Q: The target is the bacterial osmotically inducible protein OsmC: MTKMRTIYIGELKTEAEHLKSGSKIMTEAPEDNNGKGMMFSPTDLFATSLGACMLTIMGISAQAHGFDIDGTRIETEKVMASNPRRVAELILDIYLPRRYSDREMRFIESSVKTCPVANSIHPDIVKTIRYHIPD

The starting minibinder is: GKEEEEEKATKLLKKLFDIEAEEEGGEHILTFTLKKKLKGEKKPLTFPVIVDKKPNQTTITIRYKNDNFDKIPDKQFSDIRLYLLKYARDNQ

In silico complex, binder last:
């Protein structure tokens, strides 16, 4: 069973701990919601989790199928809406480090589509995926 | 090789979809409309894909605005990618 603890530590900041490992993450309210914008906001963390999930599933799939995705990076943009304040769109730019074969690309694309975070976020959130494929 | 796979993908996609292309600001917007309605759907499946050719890379943009991409089999997704790579090369 995986447990996390999050503590409000003042100044619109939190500290979260993965209890088994002791690994920690901090958040702060963003500038557009009364914060200073010096670290991840809660919704920045939400947005980042999608890209991290995609890369993790890609890595697992690549290992299982005899290739690697080393050097793949994802840049994520979070687009907010109002009424209510919510994440409306997540734009993920996936930069591939090399040109993969058609077979390898199928595994990469499947991982992006089926990762657990992608399956868990609100269906009204628009996901915009940009694959940057070298020549 | 790759050209043979691209031609095969083009053939299959044109059999399944009406494909309309337009250019805006150096990007190509390709709208795929499935010729036959899926069972239980009120409208034909339609979705846009954007392709942009830059020096040494091609960018393929997919939006899941209507969950329409969730309805596309992975094999078709591969064919779409191959079609878009060819389209970008031929129309830069």
């Amino acid at each position: 069973m995986t447990k996390m603890r999050t503590i409000y530590i003042g100044e619109l900041k939190t500290e979260a701990e993965h209890l088994k490992s002791g690994s920690k993450i901090m958040t702060e309210a963003p500038e557009d919601n009364n914060g200073k914008g010096m670290m991840f906001s809660p919704t920045d963390l939400f947005a980042t989790s999608l890209g991290a999930c995609m890369l993790t599933i890609m890595g697992i799939s690549a290992q299982a199928h005899g290739f690697d995705i080393d050097g793949t990076r994802i840049e994520t943009e979070k687009v907010m809406a109002s009424n209510p304040r919510r994440v409306a769109e997540l734009i993920l730019d996936i930069y591939l480090p090399r040109r993969y074969s058609d077979r390898e690309m199928r595994f990469i694309e499947s991982s992006v589509k089926t990762c657990p975070v992608a399956n868990s976020i609100h269906p009204d959130i628009v996901k915009t995926i940009r694959y940057h494929i070298p020549d | 090789g790759k050209e043979e796979e691209e031609e095969k993908a083009t053939k299959l996609l044109k059999k399944l979809f009406d494909i309309e292309a337009e250019e805006e600001g150096g990007e190509h917007i390709l709208t795929f409309t499935l010729k036959k309605k899926l069972k239980g759907e009120k409208k034909p499946l339609t979705f846009p894909v954007i392709v942009d050719k830059k020096p040494n890379q091609t960018t393929i943009t997919i939006r899941y605005k209507n969950d329409n991409f969730d309805k596309i089999p992975d094999k078709q997704f591969s064919d779409i990618r191959l079609y878009l790579l060819k389209y970008a090369r031929d129309n830069q």

A: The structures and outcomes here are all computed, with nothing measured in a lab.

Q: Binder R63 hydrogen-bonds to and rests against target T128, while binder S78 hydrogen-bonds to target D102 and lies against target R106. Is predicted binding worse or better with R63M plus S78L?

A: Far worse, so the starting design remains the parent. The mutant has no reliable placement on the target. Both replacements remove hydrogen-bonding groups, a plausible cost, but their effects can't be separated.

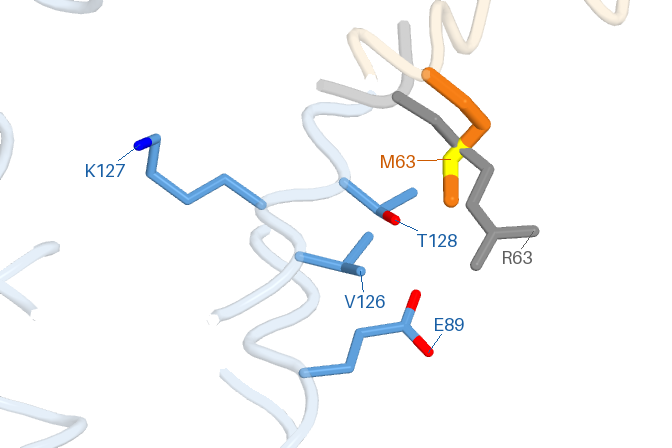
R63M laid onto the parent's pose near target E89, V126, K127 and T128, with the old side chain gray, the new one orange and target residues blue. Each close-up shows one of several predicted models, with close polar atoms joined by dashes; some don't hold up in repeat predictions, and the text doesn't count them.

Q: Binder L85, in helix 3, only grazes target R99 and I133. How is modelled binding affected by L85E?

A: Very negatively, and no convincing bound arrangement emerges. Trading a hydrophobic side chain for a charge may disturb local packing in this parent, but such faint contacts don't explain the loss.

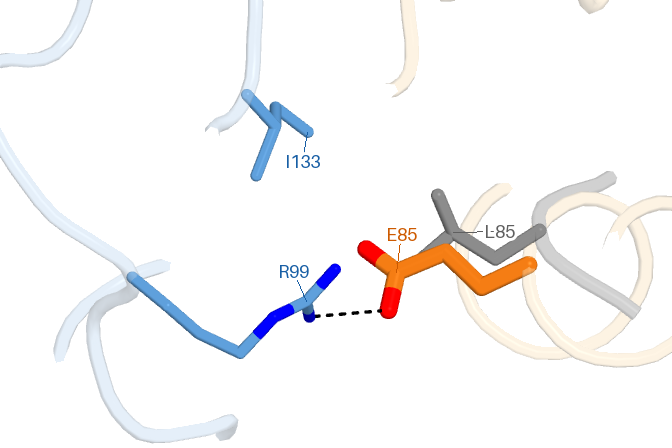
L85E with target R99 and I133.

Q: Binder T58, in strand 4, pairs its backbone with target I133. What's the prediction for T58A: tighter, looser or the same?

A: Much looser. The binder shifts, pairing its A58 with target D135 and its I60 with target I133. Binder Q57 and T59 lose their hydrogen bonds to target H132, while binder T61 gains one. Threonine favors strands more than alanine does, so it may help hold the original alignment.

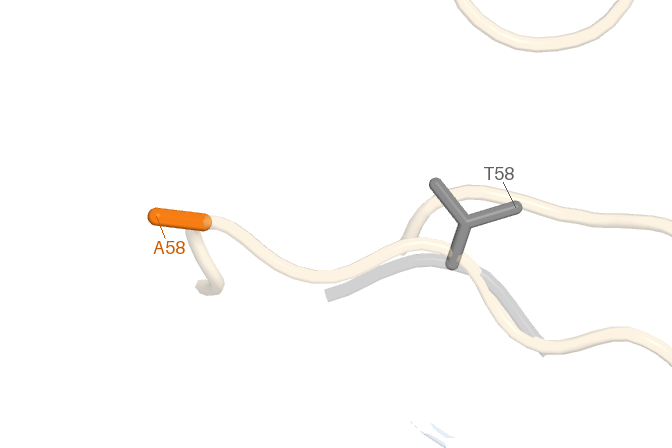
T58A, with the parent laid onto the mutant's pose.

Q: Binder D70 brushes target K113, and binder S78 meets target D102 and R106. Would you expect D70E with S78D to destabilise the complex?

A: Yes, it is likely destabilised a great deal. Binder E70 just reaches target K127. Binder D78 forms a salt bridge with target R106 but sits close to target E109, so repulsion may outweigh the attraction. Either mutation could be responsible, though.

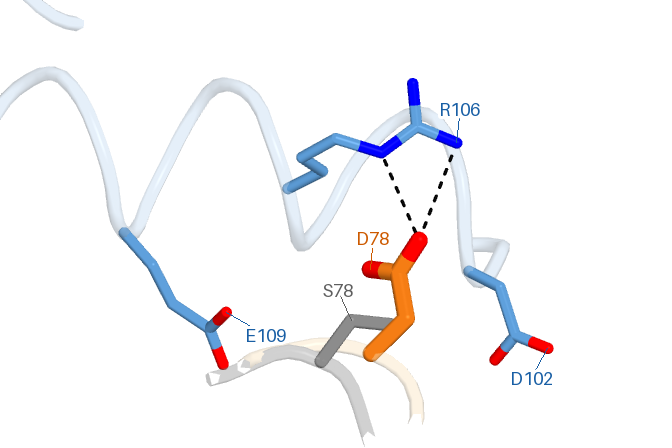
S78D with target D102, R106 and E109.

Q: In helix 3, binder F77 leans on target E109, and binder L82 skims target D102. Do F77Y and L82F together help, hurt or make no difference?

A: They are predicted to hurt badly, leaving no dependable pose. Both side chains grow and might crowd the helix's packing, though neither is tested alone.

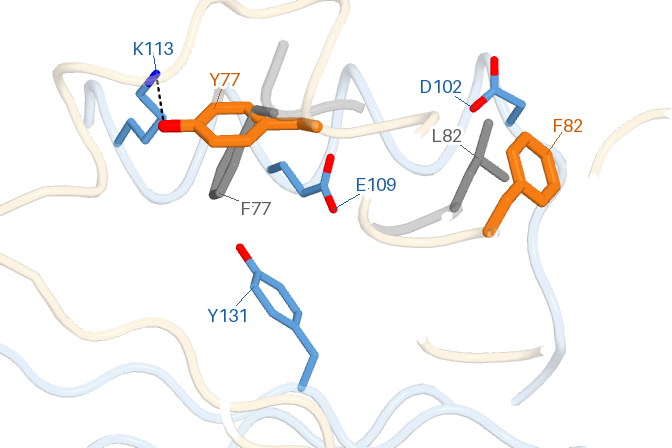
F77Y and L82F with target D102, E109, K113 and Y131.

Q: Binder K65 rests on target V126. Binder R81 makes salt bridges with target D102 and E109 and lies against target M105 and E109. Is binding predicted to be worse or better with K65E plus R81E?

A: Far worse, with no clear docking position. Reversing the charge at binder position 81 would put an acid beside two target acids. That is a likely cause, although K65E may contribute.

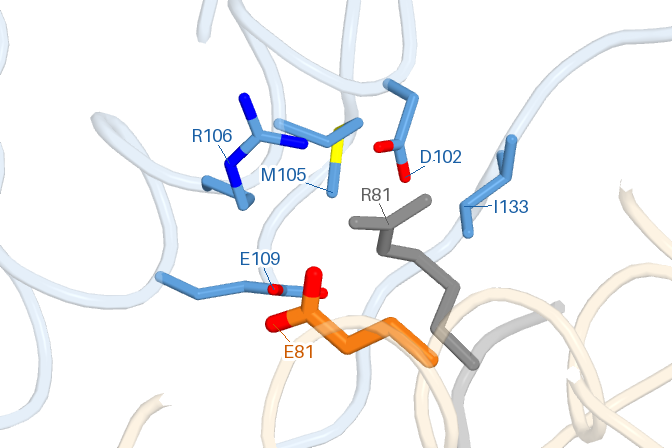
R81E laid onto the parent's pose, with target D102, M105, R106, E109 and I133.

Q: How does S78K alone affect predicted binding, given that serine's contacts with target D102 and R106?

A: Very negatively, and the binder can't be placed with confidence. Leucine, aspartate and lysine here all appear in much poorer mutants, suggesting that the site prefers something small and uncharged. Only lysine is tested alone, however.

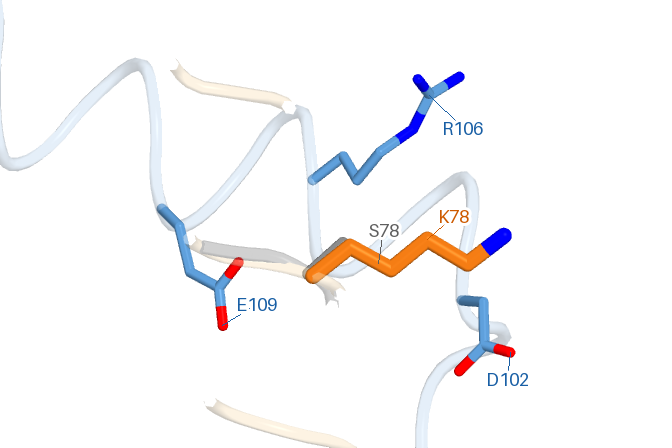
S78K with target D102, R106 and E109.

Q: Binder I62 pairs its backbone with target I129 and nestles against target Y131. Is I62M expected to bind more tightly, more loosely or the same?

A: About the same, so the parent stays. Methionine keeps the backbone pairing but not the contact with target Y131, and binder F77 moves from target E109 to K113. The backbone seems to matter more here than the exact hydrophobic shape.

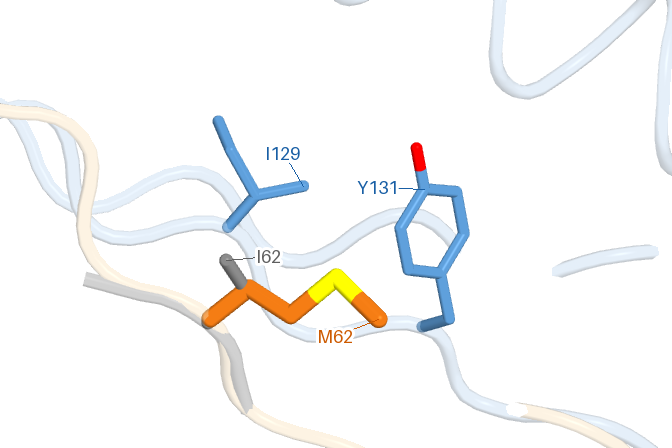
I62M with target I129 and Y131.

Q: Would you expect R63N, replacing the arginine that bonds to and lies along target T128, to destabilise the complex?

A: Yes, it is likely destabilised. Binder N63 only brushes target V126, K127 and T128, and binder F77 again trades target E109 for K113. Asparagine is polar, but probably too short to reproduce arginine's contacts.

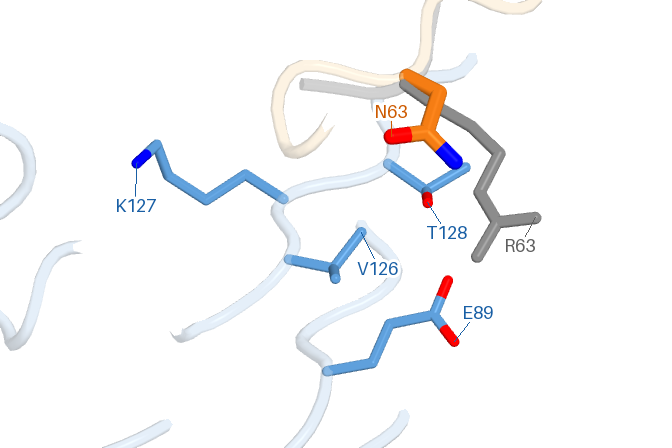
R63N with target E89, V126, K127 and T128.

Q: Binder T59 hydrogen-bonds to and presses on target H132. Binder Y64 pairs its backbone with target K127 and lies against target K127 and I129. How do you rate T59S with Y64V: helpful, harmful or neutral?

A: Roughly neutral in the prediction, so neither is kept. Both positions retain their hydrogen bonds but lose their packing, and binder I62 and F77 lose contact with target Y131 and E109, respectively. New links may compensate: binder R63 meets target V126, binder K65 forms a salt bridge with target D124, and binder N66 bonds to the backbone of target A118.

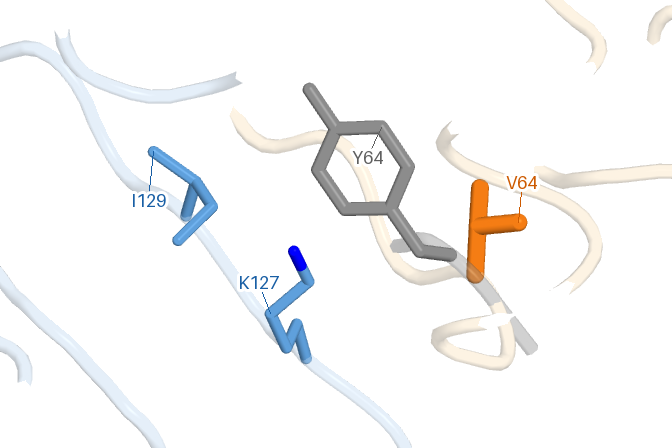
Y64V with target K127 and I129.

Q: Binder P73 sits in a loop with no consistent target contact. Is modelled binding worse or better with P73S?

A: Better, and this mutant becomes the parent. Serine makes no lasting contact either, so contacts don't explain the gain. Removing proline's backbone constraint may let the loop settle more favorably.

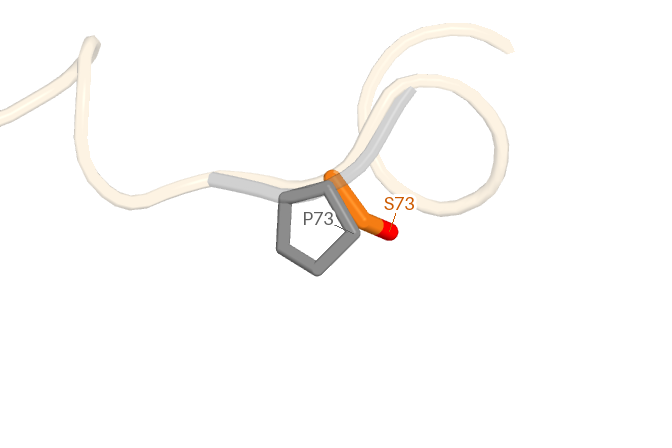
P73S in the binder.

Q: Binder Q57 hydrogen-bonds to target H132. What does Q57S do to predicted binding?

A: It weakens it. Serine has no stable contact, and the binder slides, pairing its T58 with target D135 and its I60 with target I133. Binder K53 and N56 let go of target D135, while binder E6 gains a salt bridge with target R99. Glutamine's reach may help keep the strands in register.

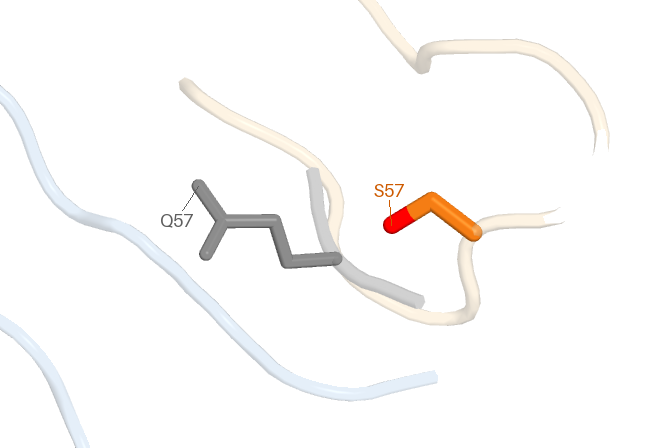
Q57S, with the parent laid onto the mutant's pose.

Q: Binder N66, in helix 2, only lightly meets target V126. What's the verdict on N66A: tighter, looser or the same?

A: Looser, by prediction. Alanine makes no consistent target contact. So small a change in contacts explains little, though asparagine's amide may offer hydrogen bonds that alanine cannot.

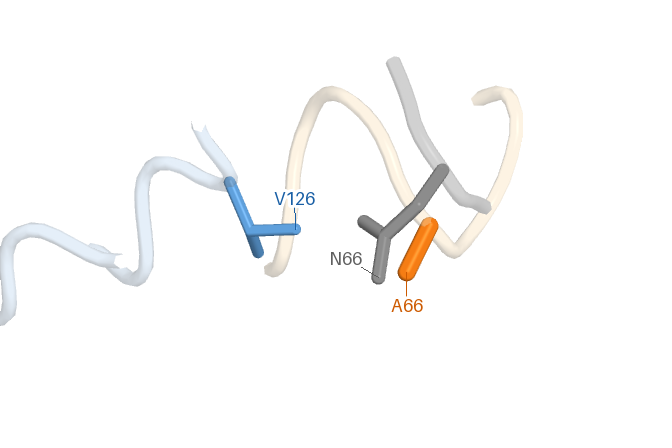
N66A with target V126.

Q: Binder D67 and F69, also in helix 2, have no steady hold on the target. Would you expect D67A with F69Q to destabilise the complex?

A: No, it is likely stabilised, and both join P73S in the parent. Binder A67 rests on target P123 and bonds with it backbone to backbone. Binder Q69 lies against target K113 and hydrogen-bonds to its backbone and to target N119 and K127. Binder N66 also bonds to the backbone of target A118. This polar network probably outweighs some lost packing at binder I62, Y64 and F77, but neither mutation can take sole credit.

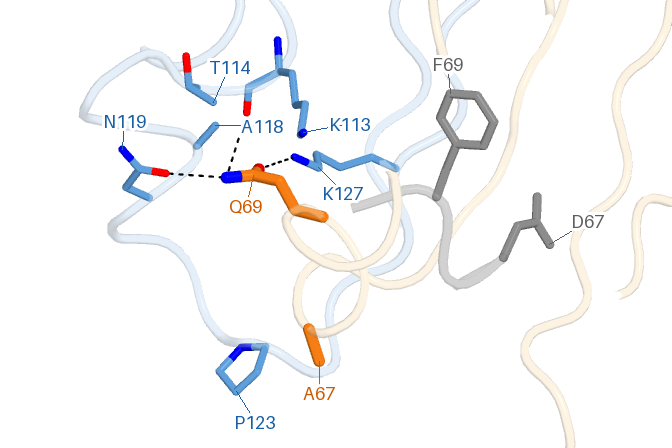
F69Q and D67A, with the parent laid onto the mutant's pose, near target K113, T114, A118, N119, P123 and K127.

Q: In this parent, binder D70 grazes target K113 and binder L85 grazes target R99. Does D70N with L85E help, hurt or make no difference?

A: It helps predicted binding, and both are carried forward. Binder N70 lightly touches target K113 and T114, and binder E85 forms a salt bridge with target R99. Binder T58 gains hydrogen bonds to target D135, though binder K53 nears the like-charged target R99. Since L85E alone fares far worse in the starting design, any benefit from its bridge seems to depend on D70N, the earlier retained mutations, or both.

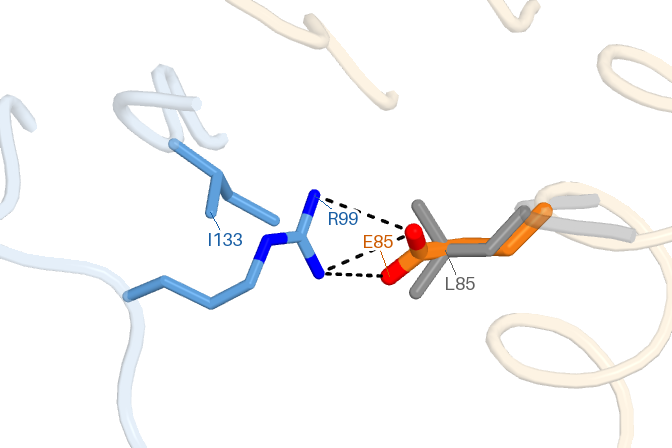
L85E with target R99 and I133.

Q: Binder K2 now forms a salt bridge with target D102. Binder N66 hydrogen-bonds with target A118, I121, P123, I125 and K127, fitting against several of them. Is predicted binding worse or better with K2H plus N66F?

A: Far worse, so the parent stays. Binder H2 hardly reaches target D102, and binder F66 lies against target A118 and K127 without the old hydrogen bonds. Binder T58 and R63 also lose hydrogen bonds. Losing the asparagine's network is a likely cause, consistent with N66A, but K2H may share the blame.

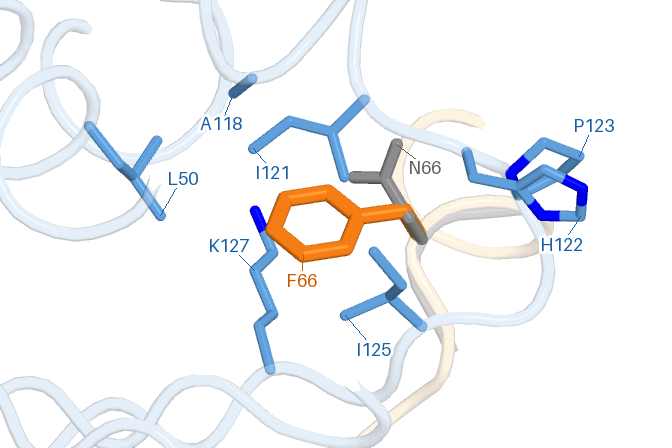
N66F with target L50, A118, I121, H122, P123, I125 and K127.

Q: Which design comes out best overall?

A: The one carrying D67A, F69Q, D70N, P73S and L85E, predicted to bind far better than the start: GKEEEEEKATKLLKKLFDIEAEEEGGEHILTFTLKKKLKGEKKPLTFPVIVDKKPNQTTITIRYKNANQNKISDKQFSDIRLYLEKYARDNQ

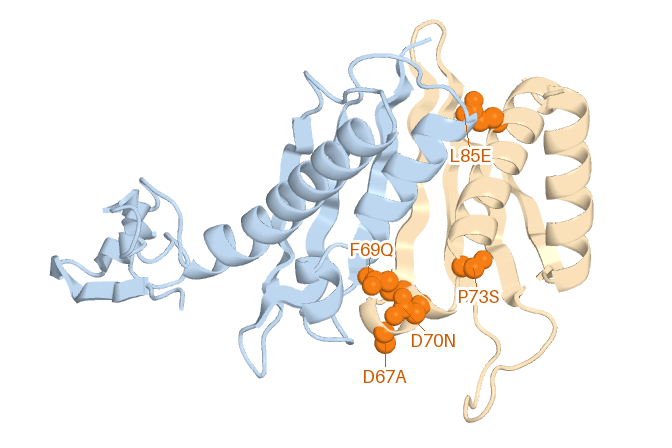
The final complex, with the target pale blue, the binder pale orange and the side chains that differ from the start as orange spheres.

Q: What does this target want from a binder?

A: The predictions favor a binder strand whose positions 58, 60, 62 and 64 pair with the backbones of target I133, Y131, I129 and K127. Binder Q57 and T58 appear to hold that register, and a long polar side chain suits position 63, where arginine reaches target T128 and E89. Binder positions 59, 62 and 64 tolerate the replacements tried.

Beside the strand, they favor amides at binder positions 66 and 69, hydrogen-bonding to target residues between K113 and K127, together with alanine at binder position 67 and serine at 73. In helix 3, they favor complementary charges: binder R81 against target D102 and E109, binder D74 against target K113 (untested by mutation), and, only in the later background, binder E85 against target R99.

They disfavor shortening binder Q57, T58 or R63, or removing the amide of binder N66. Lysine at binder position 78 is also disfavored. With less certainty, because they come in paired mutations, so are leucine or aspartate there, extra bulk at 77 and 82, and an acid at 81.